The target is a glutaredoxin domain-containing protein.

Target sequence: MDDKKVLMITKIGCPYCERAKVVLNEALGGKYNDQIEFFVRENDMDRFGELKEKYQFLTVPTFIDKKTGAVLSDSKEETITDFMKEAVGY

Starting nanobody, numbered sequentially rather than by an antibody scheme: EVQLVESGGGLVQPGRSLTLSCAASGFSFMWYAMGWYRQAPGKQRELVAAIRNVVTDYADSVKGRFTISRDNAKNSIYLQMNSLRPEDTALYYCARTTTVIDRKVFVWGQGTQVTVSS

In silico complex, binder last:
């Protein structure tokens, strides 16, 4: 079931998306990965279009808190850390 | 503590203009969609305008007359209301919402009164 709190939207060939994955896996040690639904644009173009309309993001990577609708379009360690703490609560 | 504080309401004559302001605090302002809602006497609270980043949406009744804007440096949104009409009389609320489309509100301000009368 879709009980993951955060949606991470990426695309193929995206250097900033790779930077964000390094933050999640290395700097954060994978702490939040079980709370993230990882979504790649090329795997479902129709859903990507729906997400872009609903959440109105312009760039990837984008993190979305599914409960509150909070959106972060950034790949920096500090901003990702703050967003994940708020969205996940630990 | 998450807070939204509206200001700028008042009594104005029809056809005049008014600017509402909403100062936000206690949360990461840039992450969220924001909106203005209003409630006229005897009516339900309704959306007036919403904004996320540069994308805006407006109720049909205010299109072309009202403009929502956002200043991330000041953690504020604004509502410029031009060509005011008596039917714009309402208590105006600032809100933090989920998305521009779903418009579920988790945080409300206290409201600021706008009265349009001769």
């Amino acid at each position: 079931m879709d009980d993951k709190k955060v949606l991470m939207i990426t695309k193929i060939g995206c250097p900033y998306c790779e930077r964000a994955k390094v933050v999640l896996n290395e700097a954060l040690g994978g702490k939040y990965n079980d709370q993230i639904e990882f979504f790649v644009r090329e795997n479902d173009m129709d859903r990507f279009g729906e997400l872009k309309e609903k959440y109105q993001f312009l760039t990837v990577p984008t993190f979305i808190d599914k409960k509150t609708g909070a959106v972060l379009s950034d790949s920096k360690e500090e901003t990702i850390t703050d967003f994940m703490k708020e969205a996940v609560g630990y | 503590e998450v807070q939204l504080v509206e200001s700028g309401g008042g009594l104005v004559q029809p056809g005049r203009s008014l600017t509402l302001s909403c100062a936000a605090s206690g949360f990461s302002f840039m992450w969220y969609a924001m909106g203005w809602y209003r409630q006229a006497p005897g009516k339900q609270r309704e959306l007036v305008a919403a904004i996320r980043n540069v994308v805006t949406d407006y109720a049909d009744s205010v299109k072309g007359r009202f403009t929502i804007s956002r200043d991330n440096a000041k953690n504020s949104i604004y509502l410029q209301m031009n060509s005011l009409r008596p039917e714009d009389t309402a208590l105006y609320y600032c809100a933090r919402t989920t998305t521009v489309i779903d418009r579920k509100v988790f945080v409300w301000g206290q409201g600021t009164q706008v009265t349009v009368s001769s």

All structures and binding effects described here are computer predictions, not laboratory measurements.

## Mutant 1

Does M30→Y + T97→I weaken or strengthen the binder's association with the target?

Prediction: It strengthens it greatly, and this mutant becomes the parent sequence.

In CDR1, M30 only grazes target V71, while tyrosine also brushes target L72 and T79. In CDR3, position 97 stays in faint contact with target T68. The ring may cover the target's surface better, but either mutation could be responsible for the gain.

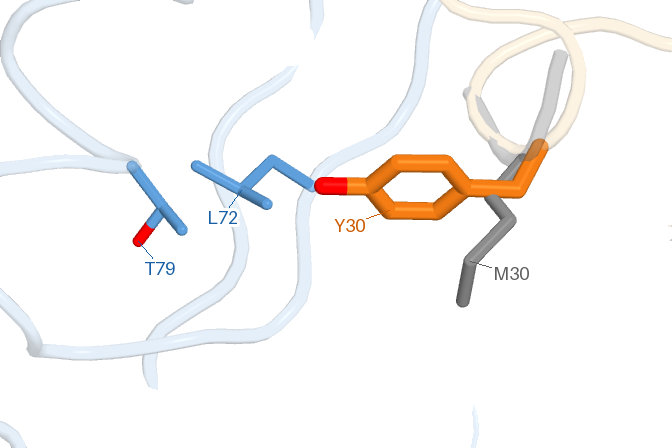
M30→Y beside target L72 and T79, with the old side chain in gray, the new one in orange and target residues in blue. In every panel, a dashed line is a polar contact in that particular model; the text follows the consensus of the predictions, so the two can differ.

## Mutant 2

What is the binding outcome of W31→F + I101→W?

Prediction: Severely impaired binding, so the parent sequence stays.

The binder's W31 rests against target A70, D82, F83 and E86, and its backbone hydrogen-bonds to that of target V71. In CDR3, I101 leans on target E53. With the first side chain shrunk and the second enlarged, the binder can no longer be placed reliably, and the two effects cannot be separated.

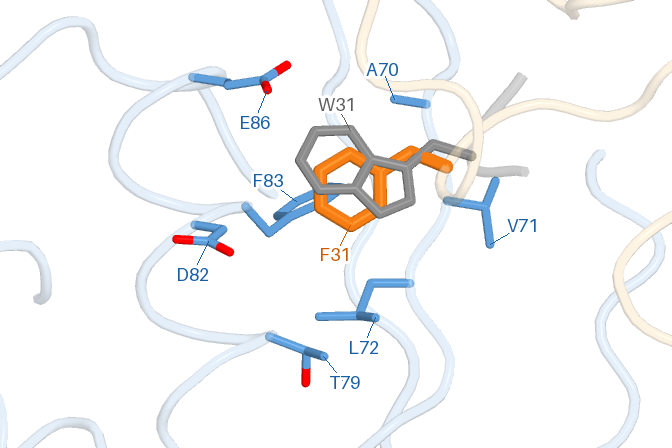
W31→F among target residues including A70, V71, D82, F83 and E86.

## Mutant 3

Does the I101→R mutant bind more tightly than the parent sequence?

Prediction: No, far less tightly, and it is discarded.

Since the binder's I101 lies against target E53, arginine might seem to offer a salt bridge. Yet no convincing bound arrangement emerges. One possibility is that a long, positive side chain sits poorly beside the target's neighbouring K54.

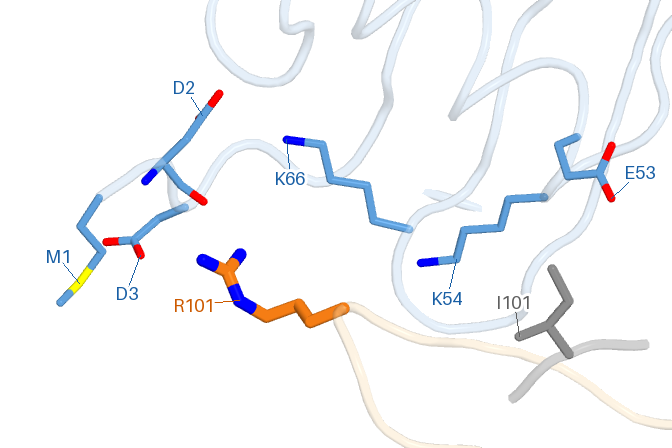
I101→R laid onto the parent sequence's pose, near target residues including E53, K54 and K66.

## Mutant 4

Does W31→F + T98→N weaken or strengthen the association?

Prediction: It weakens it, and neither mutation is kept.

Phenylalanine retains the tryptophan's partners and adds target L72, while the binder's S28 and Y32 gain hydrogen bonds to target E86. In CDR3, T98 sits snugly on target T68, whereas asparagine only skims T68 and G69. The smaller ring, the looser CDR3 contact or both may outweigh the new bonds.

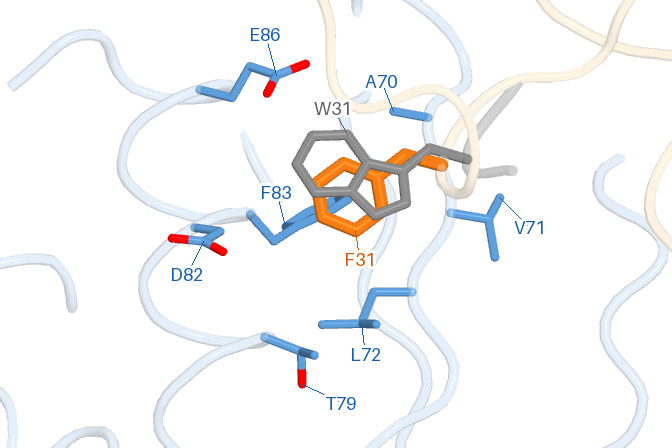
W31→F with nearby target residues including A70, L72, F83 and E86.

## Mutant 5

How does D102→Y affect binding?

Prediction: Binding is badly impaired, so D102 stays.

This CDR3 aspartate forms a salt bridge with target K54. Tyrosine replaces its negative charge with a bulky neutral ring, and the binder's placement becomes uncertain. Losing the charge pair is the likeliest cause, though the bulk may contribute.

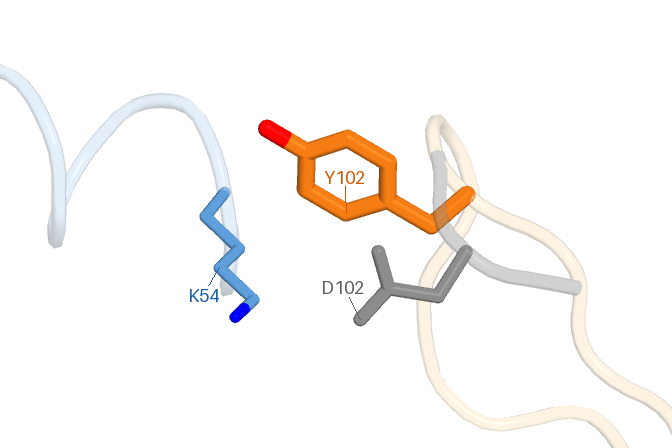
D102→Y next to target K54.

## Mutant 6

Does W31→I give tighter binding than the parent sequence?

Prediction: No, much weaker binding, and the mutation is dropped.

Isoleucine preserves the backbone hydrogen bond and lies against target A70, V71 and F83, but loses the tryptophan's contact with target D82 and E86. A short, branched side chain probably cannot span the gap from strand to helix as the broad indole ring does. A new hydrogen bond from binder Y32 to target E86 does not compensate.

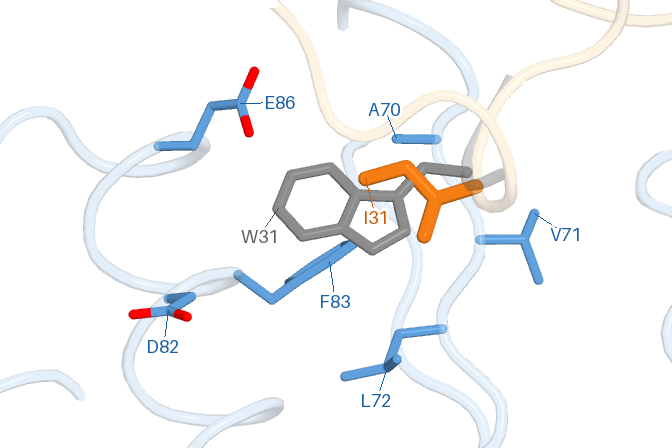
W31→I facing target A70, V71, L72, D82, F83 and E86.

## Mutant 7

Does Y30→L + T99→S loosen or tighten the binder's hold?

Prediction: Neither, to any clear degree, so the parent sequence stands.

Leucine at binder position 30 keeps a glancing contact with target V71 but gives up those with L72 and T79. In CDR3, T99 meets target K54 and Y55, while serine, a methyl group smaller, meets only K54. The lost contacts appear dispensable, unless the mutations offset each other.

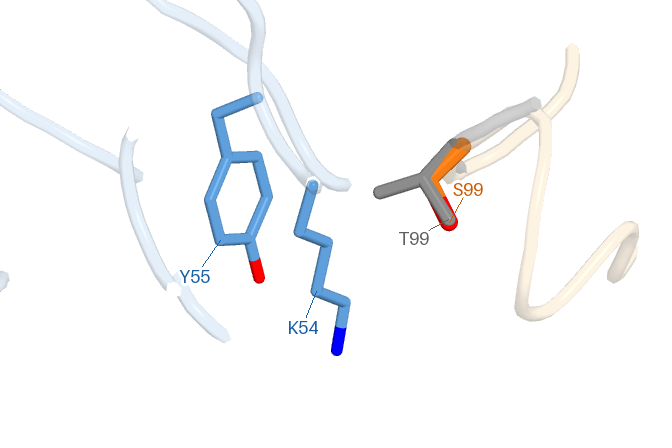
T99→S beside target K54 and Y55.

## Mutant 8

What happens to binding with W31→N?

Prediction: It is greatly impaired, and W31 remains.

A small polar amide replaces the binder ring that covers target A70, D82, F83 and E86, and no dependable complex results. Asparagine presumably offers too little nonpolar surface for the target's alanine and phenylalanine.

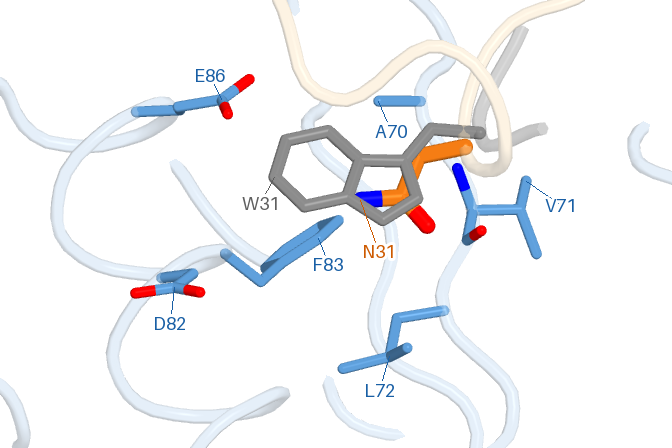
W31→N opposite target residues including A70, D82, F83 and E86.

## Mutant 9

Does the S28→T + W31→N mutant bind more tightly than the parent sequence?

Prediction: No, far less tightly, and both mutations are set aside.

The binder's S28, in CDR1, has no lasting contact with the target, whereas W31 bridges its strand and helix. The mutant's position on the target is again unresolved. W31→N does this alone, and threonine at 28 fails to rescue it.

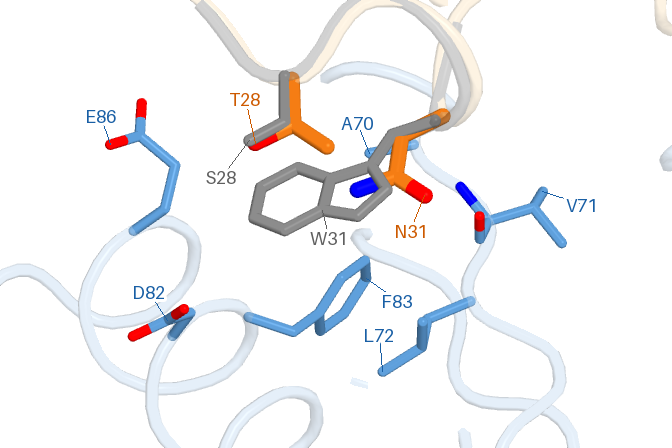
S28→T + W31→N laid onto the parent sequence's pose, with target residues including A70, V71, F83 and E86.

## Mutant 10

Does R52→I + F106→W weaken or strengthen the association?

Prediction: It weakens it sharply, leaving the parent sequence in place.

In CDR2, R52 hydrogen-bonds to the backbone of target G69 and lies along target V71. Isoleucine, whose side chain cannot donate a hydrogen bond, loses both contacts and meets target Q56 instead. In CDR3, F106 rests on target K67, and tryptophan extends that to T68. The lost arginine is the more obvious suspect, although it is not tested alone.

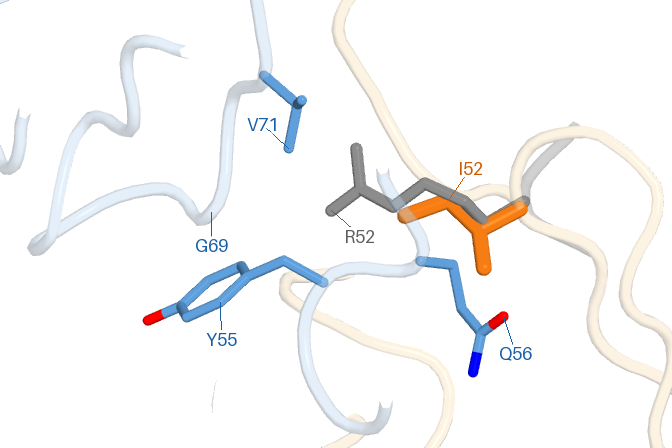
R52→I near target Y55, Q56, G69 and V71.

## Mutant 11

What is the binding outcome of F106→N?

Prediction: Improved binding, and the mutation joins the parent sequence.

The binder trades a ring lying against target K67 for a hydrogen bond to the backbone of target T68. A compact amide plausibly suits this polar loop better than a large hydrophobic group does.

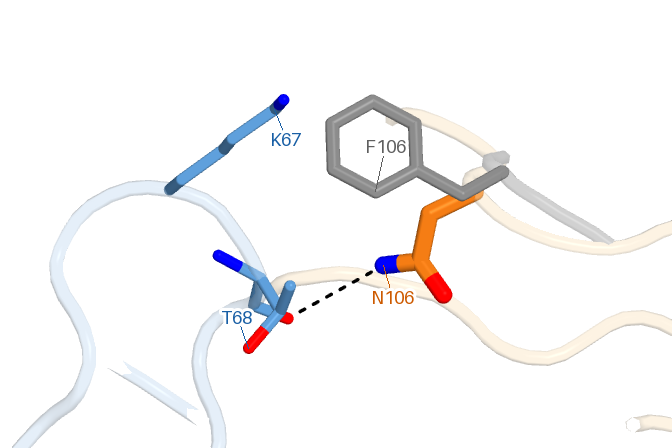
F106→N alongside target K67 and T68.

## Mutant 12

Does Y32→Q make the binder hold on more tightly than the parent sequence?

Prediction: No, much less tightly, so Y32 is retained.

This CDR1 tyrosine presses on target A70, which the binder's W31 also contacts. With glutamine, there is no well-defined binding position. A flexible polar chain may be a poor substitute for a flat ring against the alanine.

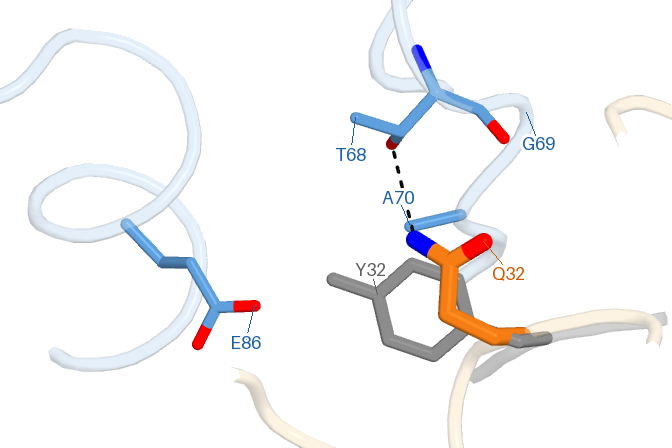
Y32→Q with target T68, G69, A70 and E86.

## Mutant 13

Does T98→F weaken or strengthen the association?

Prediction: It weakens it, and T98 stays.

The binder's threonine sits against target T68, while phenylalanine spreads across target Y55, K66, K67, T68 and G69. The wider contact does not explain the decline. Perhaps the ring crowds the loop or shields polar groups from water without offering them a partner.

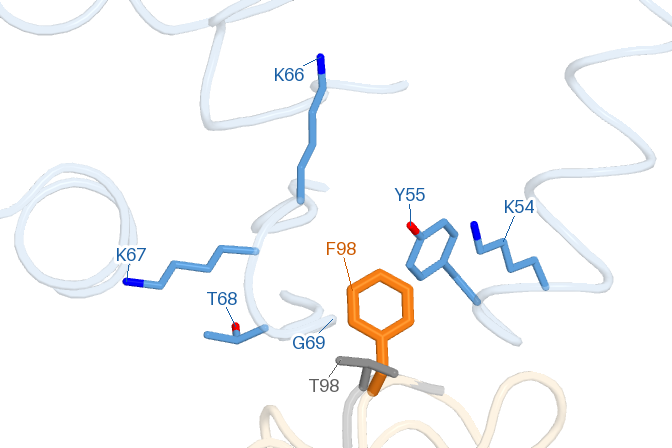
T98→F amid target K54, Y55 and K66 through G69.

## Mutant 14

How does V100→L affect binding?

Prediction: Binding improves, and this mutant becomes the parent sequence.

Neither valine nor leucine at this CDR3 position touches the target consistently, so the contacts offer no explanation. An indirect effect on the shape of the binder's loop is possible.

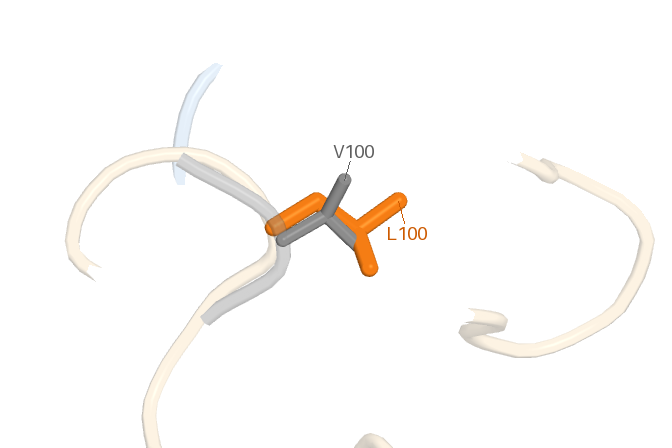
V100→L, with no target residue close enough to be drawn.

## Mutant 15

Does the Y32→W + T99→Y mutant bind more tightly than the parent sequence?

Prediction: No, far less tightly, and neither mutation carries forward.

In the parent sequence, Y32 contacts target A70, and T99 contacts target K54 and Y55. Enlarging both leaves no trustworthy model of the complex. Crowding at either site could be the cause.

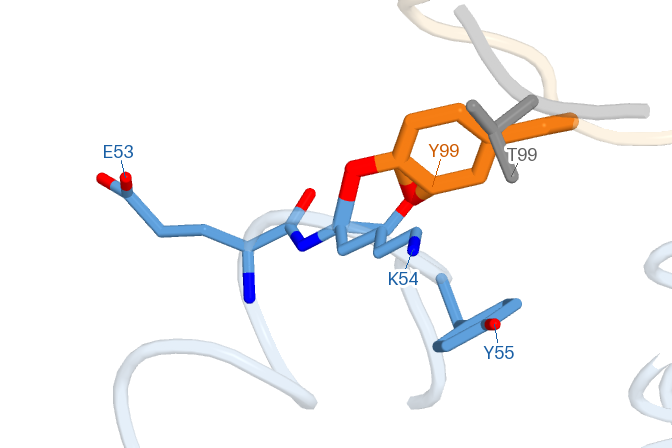
T99→Y beside target E53, K54 and Y55.

## Mutant 16

Does I101→Q weaken or strengthen the association?

Prediction: Neither appreciably, so I101 stays.

In the current parent sequence, I101 leans on target K54, and glutamine does the same. The position apparently accepts a neutral, moderately sized side chain, polar or not. That fits the idea that arginine's charge or length is the problem in mutant 3.

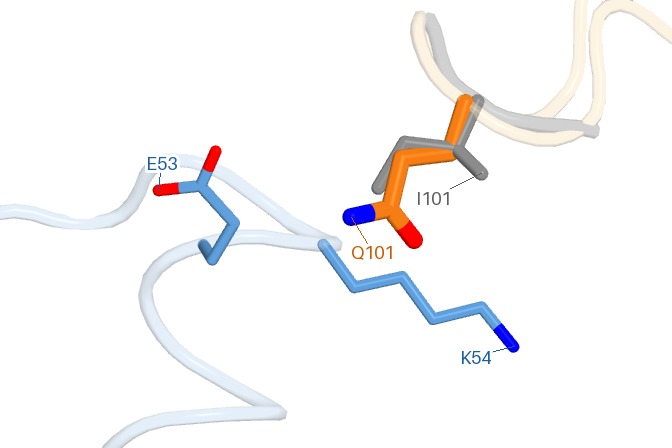
I101→Q next to target E53 and K54.

## Mutant 17

What does W31→I do to binding now that the parent sequence carries L100 and N106?

Prediction: It impairs binding, and W31 is kept.

Isoleucine holds the backbone hydrogen bond and contacts target A70, V71, L72 and F83, but again misses D82 and E86. Hydrogen bonds from binder S28 and Y32 to target E86 do not make up the difference. The penalty is smaller than in mutant 6, perhaps because the altered CDR3 cushions the loss.

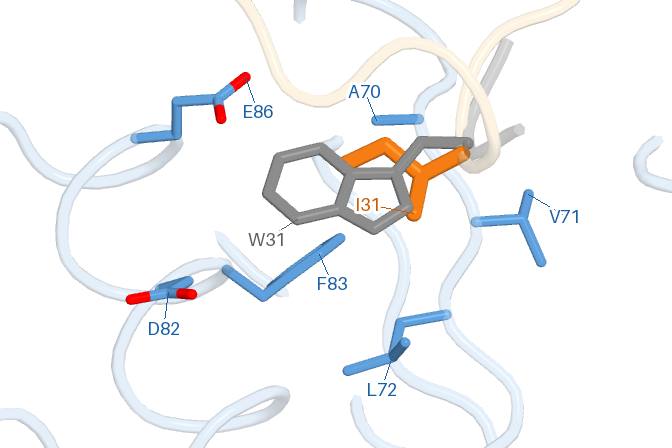
W31→I among target A70, V71, L72, D82, F83 and E86.

## What the predictions favor

The best design overall is mutant 14, which carries M30→Y + T97→I + V100→L + F106→N and is predicted to bind far better than the starting nanobody.

Its sequence: EVQLVESGGGLVQPGRSLTLSCAASGFSFYWYAMGWYRQAPGKQRELVAAIRNVVTDYADSVKGRFTISRDNAKNSIYLQMNSLRPEDTALYYCARITTLIDRKVNVWGQGTQVTVSS

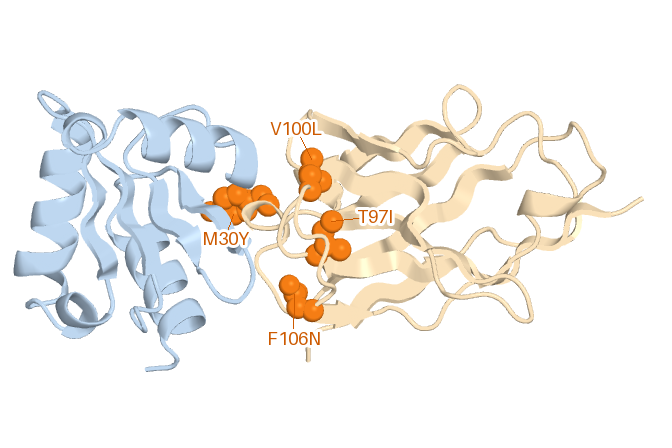
The whole final complex, with the target in pale blue, the binder in pale orange and side chains that differ from the start as orange spheres.

In CDR1, the predictions favor tryptophan at 31, reaching from the target's strand at A70 and V71 to its helix at D82, F83 and E86. Every mutant with a smaller residue there fares worse. They also favor tyrosine at 32 against target A70, while position 30 seems to accept tyrosine or leucine.

Elsewhere, they favor specific polar partners on the binder: a negative D102 for target K54, a small N106 for the backbone of target T68, and probably R52 for the backbone of target G69. The other contacting CDR3 residues do best at modest size, with threonine at 98, threonine or serine at 99, and isoleucine or glutamine at 101. Leucine is preferred to valine at 100, despite making no steady contact.

For predicted binding, avoid shrinking the binder's W31 or Y32, giving up the salt bridge at 102, or placing arginine at 101. Avoid large rings at 98 and 102 as well, and probably at 99 and 101, where they appear only alongside other mutations.